Reading side-chain swaps in an antibody against FlgN

The target is the flagellar protein FlgN from Geobacter, or possibly one domain of it: MSMTLGDLLVDAERQSSLLLQEAEKLLRDLDIIADDELAQLLARRQEIVDWFQNFDVRLYDCMDGSPDAQAAVAKFRICQKETMERILEIDAMTVALAKGRLASIGDALAACAKEAKVLSAYGETVGGTRRHRLDSVL

The starting binder is an antibody Fv with a heavy and a light chain: VH: QVQLQESGPGLVKPSETLSLTCAVSGYSISSYLSLGWIRQPPGKGLEWIGSISRYGSTYYNPSLKSRVTISVDTSKNQFSLKLSSVTAADTAVYYCAGIEYWYYGLDNWGQGTLVTVSS VL: QSVLTQPPSVSAAPGQKVTISCSGSSSNIGDYDISWYQQLPGTAPKRLIYDNSNRASGIPDRFSGSKSGTSATLGITGLQTGDEADYYCGTEEGSNNIVFGGGTKLEIK

The predicted pose of the binder on its target:
């Protein structure tokens, strides 16, 4: 089986998009989530983190060192950073809402924020993760 | 205001290549994860043609894939469709569309352009 | 013909409610999120619903979506004559391929 660099990067963005989708769902459903459902959500996010565990090796296996390959990886890192920063913003909103309501949710959200920082490190080329101003609802 | 606009010949002869361009304004084409083409024969439903990712990977409808080429020109903020060896069955309205995230579906569509295949 | 099955037509009076079904399989609706598109006569399709149940920007709350197993449903309440259109469900079939339902014509009588 041959996987192109483009296919690998699309797969990686699908994984990051699932993490974003999960973050958005949790913020939307914060008031009604049960403890065991939250545990299941954390397990799914861990599966995404695990998918990235050997990503650097898979990435190097697909690269040929060409300028086109380097440009594709550079574009991926920018897009990944933006997605991870959005996830961190959403998780911060969720934590803020949870603090006055449910202590157990606050502990779980801190774990989720740690997962987003790990994924952001794989997408980052220069500088640290930065907190952005929250976007208004569209 | 994001706009997608299809352009190309409205009439194509059988056995020739159908060639369309989608021009995007108000949004960078590079910000879409995927750029796609859909067609709709007159009076019929929607049919997926294929897509190209921002990284150059292409994904084509299996029933068409031997005849389809999708490409991107980021400097012009445009992407294109070529469909070779056309027949009357390829007469349709052709739409372009973009995908920002997989779970968003096809969030921005062009207005469509009719291509007729006839002698 | 279509991988996703929709009724060819539905009809109702103004002010009433309709539902439009979309039936698929585990390899599409079962595994992937569904979107709904409205096509008014002579116009391009417009996204109504994405991610199974989320309304697109500017879509009124009388449009709703849901998914259960390998089936999905679009609900429209408070029907208006301007809702007369063709409605399509869409999702992935396996990774990176998109499929549509055959479309449902909504007639307001």
């Amino acid at each position: 089986m041959s996987m192109t660099l483009g296919d690998l990067l699309v797969d990686a963005e699908r994984q990051s998009s699932l993490l974003l989708q999960e973050a958005e769902k949790l913020l939307r459903d914060l008031d009604i989530i049960a403890d065991d459902e939250l545990a299941q959500l954390l397990a799914r996010r861990q599966e995404i983190v695990d998918w990235f565990q050997n990503f650097d090796v898979r990435l190097y296996d697909c690269m040929d060192g060409s300028p086109d390959a380097q440009a594709a990886v550079a574009k991926f890192r920018i897009c990944q950073k933006e997605t991870m920063e959005r996830i961190l913003e959403i998780d911060a909103m969720t934590v803020a809402l949870a603090k006055g309501r449910l202590a157990s949710i606050g502990d779980a959200l801190a774990a989720c924020a740690k997962e987003a920082k790990v994924l952001s490190a794989y997408g980052e080329t220069v500088g640290g993760t930065r907190r952005h101003r929250l976007d208004s609802v569209l | 205001q994001v706009q997608l606009q299809e352009s190309g010949p409205g009439l194509v002869k059988p056995s020739e290549t159908l060639s369309l361009t989608c021009a995007v304004s108000g949004y960078s084409i590079s910000s879409y994860l995927s750029l796609g083409w859909i067609r709709q024969p007159p009076g019929k439903g929607l049919e997926w043609i294929g897509s190209i990712s921002r990284y150059g990977s292409t994904y084509y409808n299996p029933s068409l894939k031997s005849r389809v080429t999708i490409s991107v020109d980021t400097s012009k903020n445009q992407f294109s469709l070529k469909l070779s060896s056309v027949t009357a069955a390829d007469t349709a309205v052709y739409y372009c569309a973009g995908i920002e995230y997989w779970y968003y579906g096809l969030d921005n569509w062009g207005q469509g352009t009719l291509v007729t295949v006839s002698s | 013909q279509s991988v996703l099955t929709q009724p060819p037509s539905v009809s109702a009076a103004p002010g009433q409610k309709v539902t439009i079904s979309c039936s698929g399989s585990s390899s599409n609706i079962g595994d992937y999120d569904i979107s709904w598109y409205q096509q008014l006569p002579g116009t391009a399709p417009k996204r109504l619903i994405y991610d199974n149940s989320n309304r697109a920007s500017g879509i009124p709350d009388r449009f709703s979506g849901s998914k259960s197993g390998t089936s999905a449903t679009l609900g429209i309440t408070g029907l208006q004559t301007g809702d007369e259109a063709d409605y399509y469900c869409g999702t992935e079939e396996g990774s990176n391929n998109i499929v549509f339902g055959g479309g449902t014509k909504l007639e307001i009588k």

The site is helical and takes in target residues from G6 to R28, along with K75, F76 and C79. At the start, heavy CDR-H2 lies against target D7, L9, E13 and the stretch around F76, while CDR-H3 and the light chain meet target R14 through E24. Positions are counted sequentially along each chain, not by an antibody numbering scheme. All structures here are models, and every effect on binding is an estimate that no experiment has checked. Each candidate is built on and compared with the baseline, the best design so far.

1. What follows from swapping Y to F at heavy position 55 and N to D at light position 54? Predicted affinity decreases sharply, and the baseline stays. Heavy Y55 packs against target L9, E13, A72, K75 and F76 and hydrogen-bonds to E13, while light N54 only grazes target R28. The swaps remove a hydroxyl and add a negative charge, but the candidate cannot be placed reliably on the target, and neither swap can be singled out.

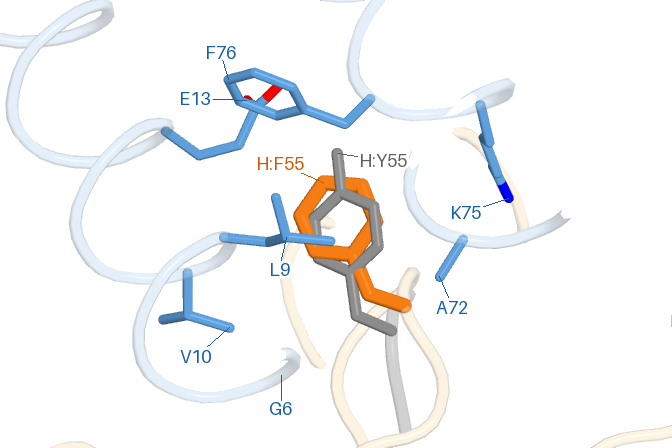
Y to F at heavy position 55 near target L9, E13, K75 and F76, with the old side chain in gray, the new one in orange and target residues in blue. Each close-up shows one of several predicted models, with close polar atoms joined by dashes; a bond that most other predictions lack is treated as absent in the text.

2. How does the design fare with R to N at heavy position 54 and S to H at heavy position 57? It ranks far lower, so both swaps are dropped. Heavy R54 forms a salt bridge with target E13 and rests on K75 and C79, and heavy S57 hydrogen-bonds to target D7, including its backbone. The new binding geometry is uncertain. Asparagine cannot supply the salt bridge and histidine may crowd the helix, so either could be responsible.

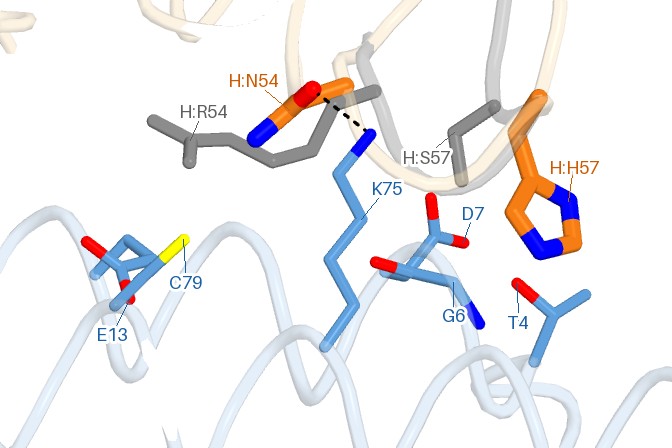
R to N at heavy position 54 and S to H at heavy position 57, with target D7, E13, K75 and C79.

3. What does Y to N at heavy position 55 do by itself? It makes a much poorer predicted binder, and the baseline holds. The model no longer settles on a way of binding, and this time a single swap is the cause. Asparagine can form hydrogen bonds but is short and polar, which suggests that the patch around target L9 and F76 needs more nonpolar bulk.

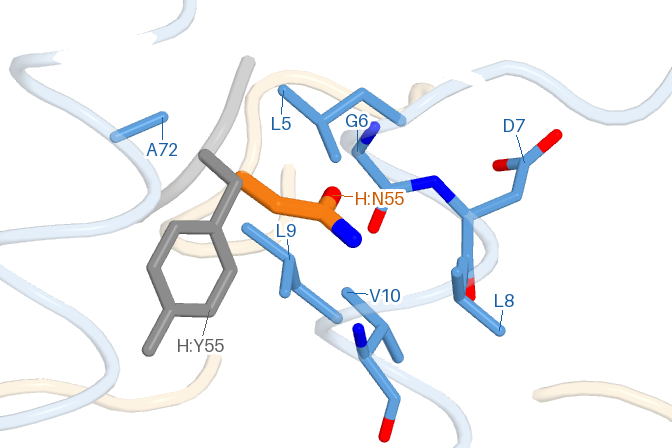
Y to N at heavy position 55, laid onto the baseline pose, with target G6, L9, V10 and A72.

4. Where does a candidate with Y to R at heavy position 55 and E to Y at light position 92 land? It ranks far below the baseline and is set aside. No dependable complex emerges. Arginine would bring positive charge to a partly nonpolar patch beside target K75, and replacing light E92 removes a salt bridge with target R14. Both are plausible costs, and their shares are unknown.

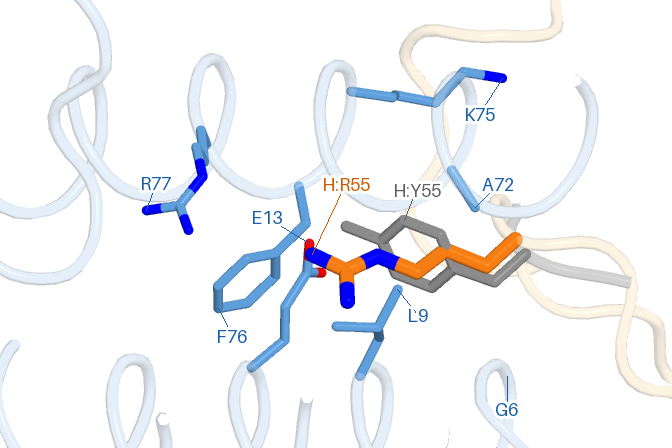
Y to R at heavy position 55, laid onto the baseline pose, with target L9, E13, K75 and F76.

5. What happens when Y to N at heavy position 55 is paired with S to V at heavy position 57? Predicted affinity decreases steeply, leaving the baseline in place. Valine lacks the hydroxyl that serine offers target D7, and the docking is again unresolved. Since the asparagine does this much harm alone, the result says little about valine beyond its failure to compensate.

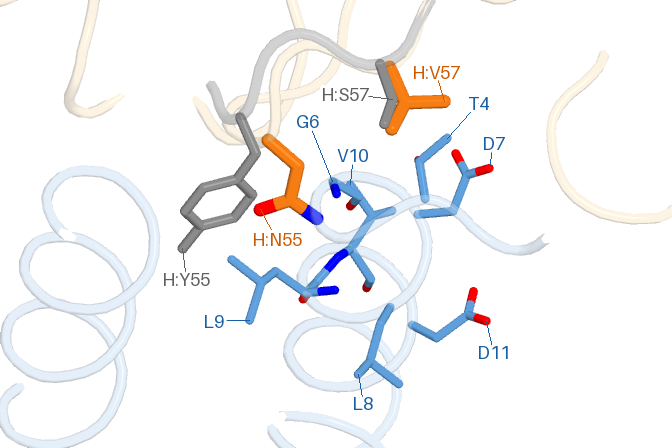
Y to N at heavy position 55 and S to V at heavy position 57, laid onto the baseline pose, with target G6, D7, L9 and V10.

6. What is the effect of S to H at heavy position 57 with W to D at heavy position 102? This candidate is a far poorer predicted binder and is not kept. Heavy W102, in CDR-H3, packs against target R14. Aspartate could pair with that arginine but offers much less surface, and histidine again adds bulk near target D7. With no trustworthy placement, the two effects cannot be separated.

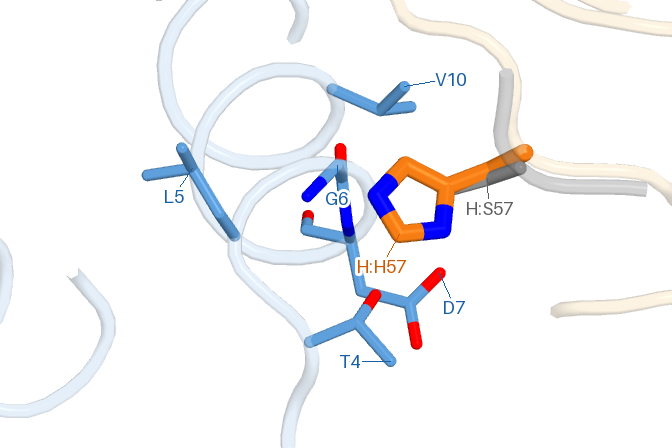
S to H at heavy position 57, laid onto the baseline pose, with target G6, D7 and V10.

7. How do L to W at heavy position 35 and D to S at light position 33 change the ranking? The candidate ranks higher and becomes the baseline. Heavy position 35, in CDR-H1, makes no lasting target contact with either residue. Light S33, in CDR-L1, hydrogen-bonds to target Q21 as the aspartate does, so that bond needs no charge here. These contacts do not explain the gain, which belongs to the pair.

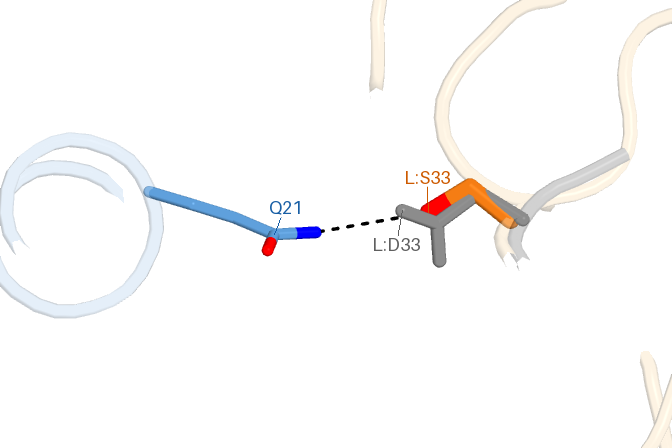
D to S at light position 33, with target Q21.

8. What comes of S to P at heavy position 57 alone? Predicted affinity increases, and the proline is carried forward. The serine's hydrogen bonds to target G6 and D7 give way to packing on G6 and V10. Heavy Y55 trades target A72 for V10, and heavy Y59 loses its bond to D7. Farther off, heavy Y103 gains contact with target L20, and light N54 bonds to target R28. A compact ring probably suits the helix surface left open by glycine, and it may also stiffen the loop.

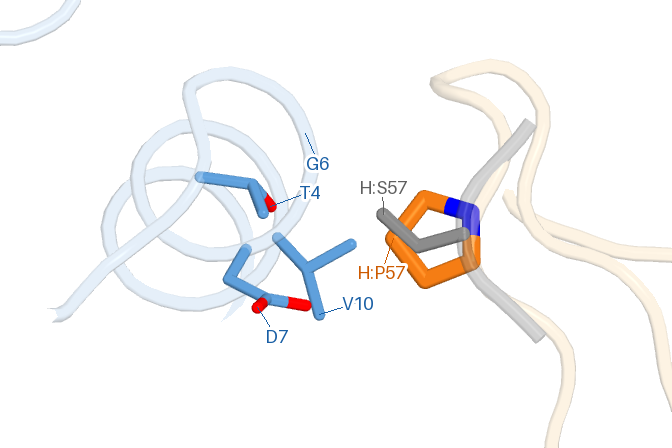
S to P at heavy position 57, with target G6, D7 and V10.

9. How does the baseline respond to Y to Q at heavy position 101 and W to D at heavy position 102? The result ranks much lower and is discarded. Heavy Y101 packs on target S17 and L20 and hydrogen-bonds to T83, whereas glutamine only bonds to S17. Heavy D102 replaces packing on target R14 with a salt bridge and touches S17. Heavy P57 gains contact with target D7, but heavy Y104 loses its bond to target E24. The new polar contacts apparently do not repay the lost aromatic surface, though neither swap is isolated.

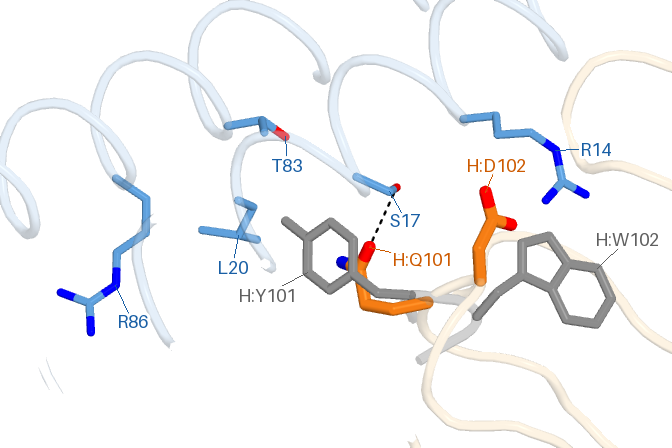
Y to Q at heavy position 101 and W to D at heavy position 102, with target R14, S17, L20 and T83.

10. What about Y to N at heavy position 55 together with Y to R at heavy position 101? Predicted affinity decreases by a wide margin, so the baseline is unchanged. The swaps remove one ring from target L9, V10 and F76 and another from S17 and L20, and the model finds no convincing fit. This matches the earlier results for asparagine and leaves the arginine's own effect open.

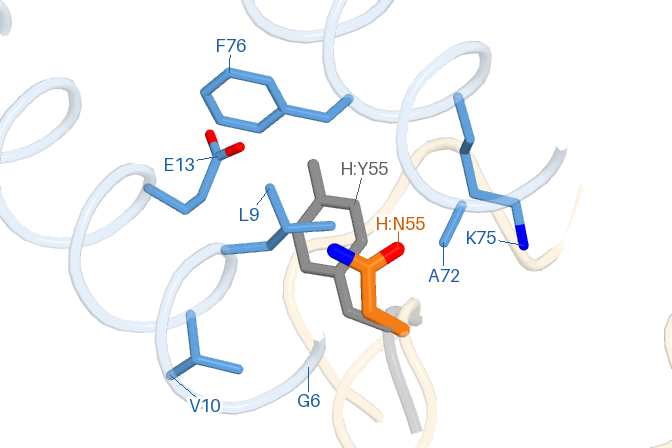
Y to N at heavy position 55, laid onto the baseline pose, with target L9, V10, E13 and F76.

11. What results from Y to F at heavy position 55 and Y to E at heavy position 101? The pair gives a better predicted binder, which takes over as the baseline. Heavy F55 gives up the hydrogen bond to target E13 and contact with V10, but still packs on L9, E13, K75 and F76 and adds C79. Heavy E101 loses the bond to target T83, bonds to S17 and, unlike the glutamine in candidate 9, keeps packing on L20. Heavy Y59 now meets target V10, and heavy Y103 bonds to the backbone of target Q21. Neither swap earns the credit alone, but the hydroxyl at heavy 55 is dispensable here. The loss in candidate 1 may therefore reflect its light-chain swap or its different background.

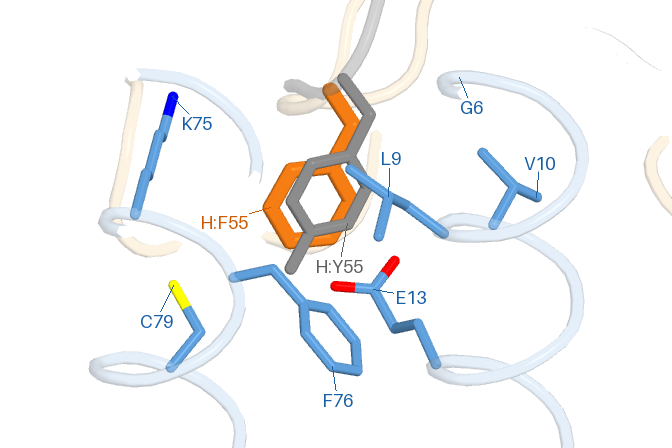
Y to F at heavy position 55, with target L9, E13, K75, F76 and C79.

12. How does a candidate with P to L at heavy position 57 and Y to H at heavy position 103 compare? It is a much poorer predicted binder, and neither swap is retained. Heavy P57 sits on target G6 and V10, while heavy Y103 packs along target S17, Q21 and E24 and hydrogen-bonds to E24 and the Q21 backbone. Leucine may be too bulky and histidine too short, but the modeled complex is too uncertain to tell.

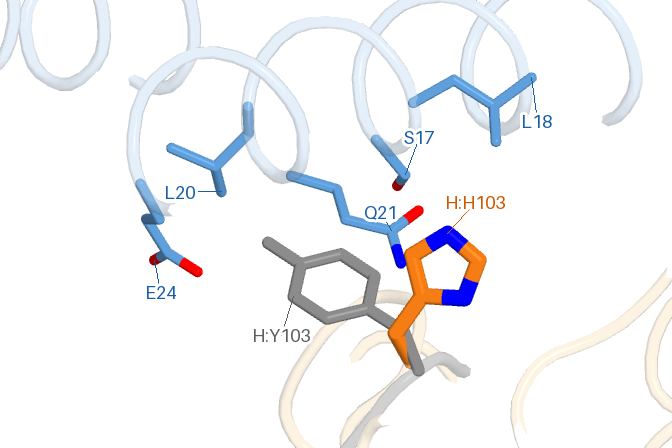
Y to H at heavy position 103, laid onto the baseline pose, with target S17, L20, Q21 and E24.

13. What do R to G at heavy position 54 and Y to R at heavy position 59 do? They rank far lower, and the baseline stands. Glycine cannot reproduce the salt bridge from heavy R54 to target E13 or its packing on C79, and arginine replaces a ring lying on nonpolar target V10. The candidate has no well-defined bound arrangement. As in candidate 2, losing R54 is a likely cost, though a second swap clouds the reading.

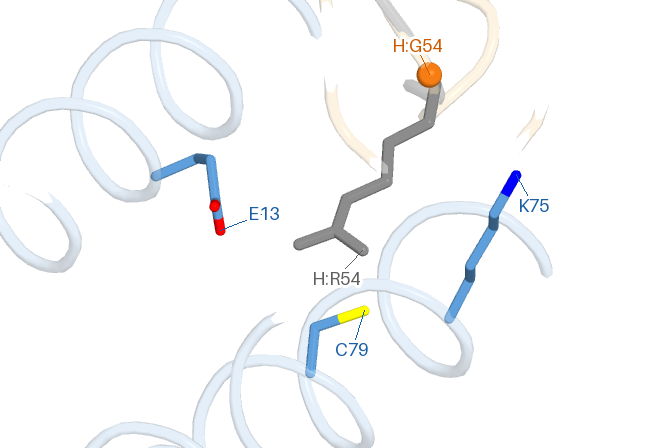
R to G at heavy position 54, with target E13, K75 and C79.

14. What is the outcome of F to M at heavy position 55 and D to E at heavy position 107? Predicted affinity increases, and both swaps are kept. Heavy M55 holds on to target L9, E13, K75 and F76 and exchanges C79 for V10. Heavy position 107, in CDR-H3, has no consistent target contact before or after, and light S95 loses a hydrogen bond to target R14. Flexible, nonpolar methionine may mold to the patch, so a ring seems unnecessary, although the gain cannot be assigned to it alone.

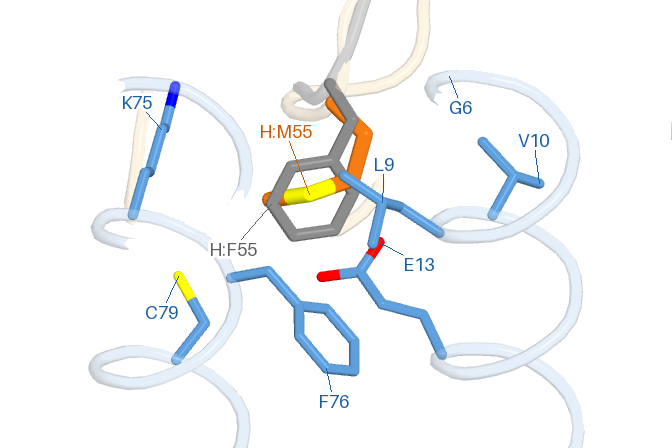
F to M at heavy position 55, with target L9, V10, E13, K75 and F76.

Candidate 14 is the best design overall and ranks far higher than the start, with a confidently modeled interface. It carries heavy W35, M55, P57, E101 and E107, plus light S33: VH: QVQLQESGPGLVKPSETLSLTCAVSGYSISSYLSWGWIRQPPGKGLEWIGSISRMGPTYYNPSLKSRVTISVDTSKNQFSLKLSSVTAADTAVYYCAGIEEWYYGLENWGQGTLVTVSS VL: QSVLTQPPSVSAAPGQKVTISCSGSSSNIGDYSISWYQQLPGTAPKRLIYDNSNRASGIPDRFSGSKSGTSATLGITGLQTGDEADYYCGTEEGSNNIVFGGGTKLEIK

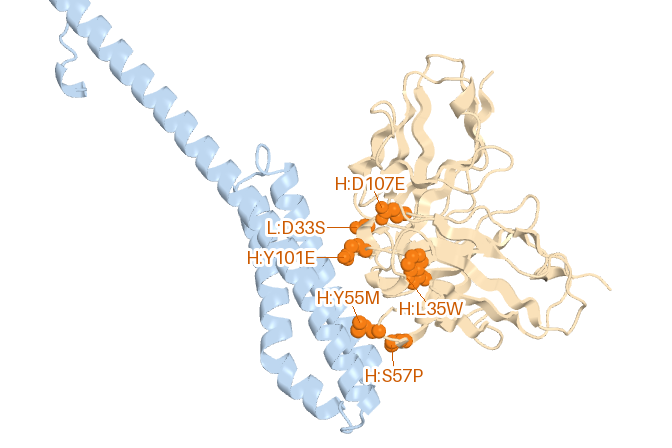
The final complex, with the target in pale blue, the binder in pale orange and side chains that differ from the start as orange spheres.

What does this target want from a binder? The predictions favor a sizable, largely nonpolar side chain at heavy 55 against target L9, V10 and F76, with proline at heavy 57 on G6 and V10 and tyrosine at heavy 59 beside it. They favor keeping complementary charges, with heavy R54 at target E13 and light E92 at target R14, where heavy W102 also packs and light N96 hydrogen-bonds. Farther along the helix, heavy E101 bonds to target S17 while touching L20, heavy Y103 and Y104 pack on and bond to target E24, and polar light S33 and D51 bond to target Q21.

The clearest thing to avoid is a short polar residue such as asparagine at heavy 55. The predictions also disfavor arginine there, histidine, valine or leucine at heavy 57, and replacing heavy R54, Y59, W102 or Y103 or light E92, but all of that evidence comes from paired swaps.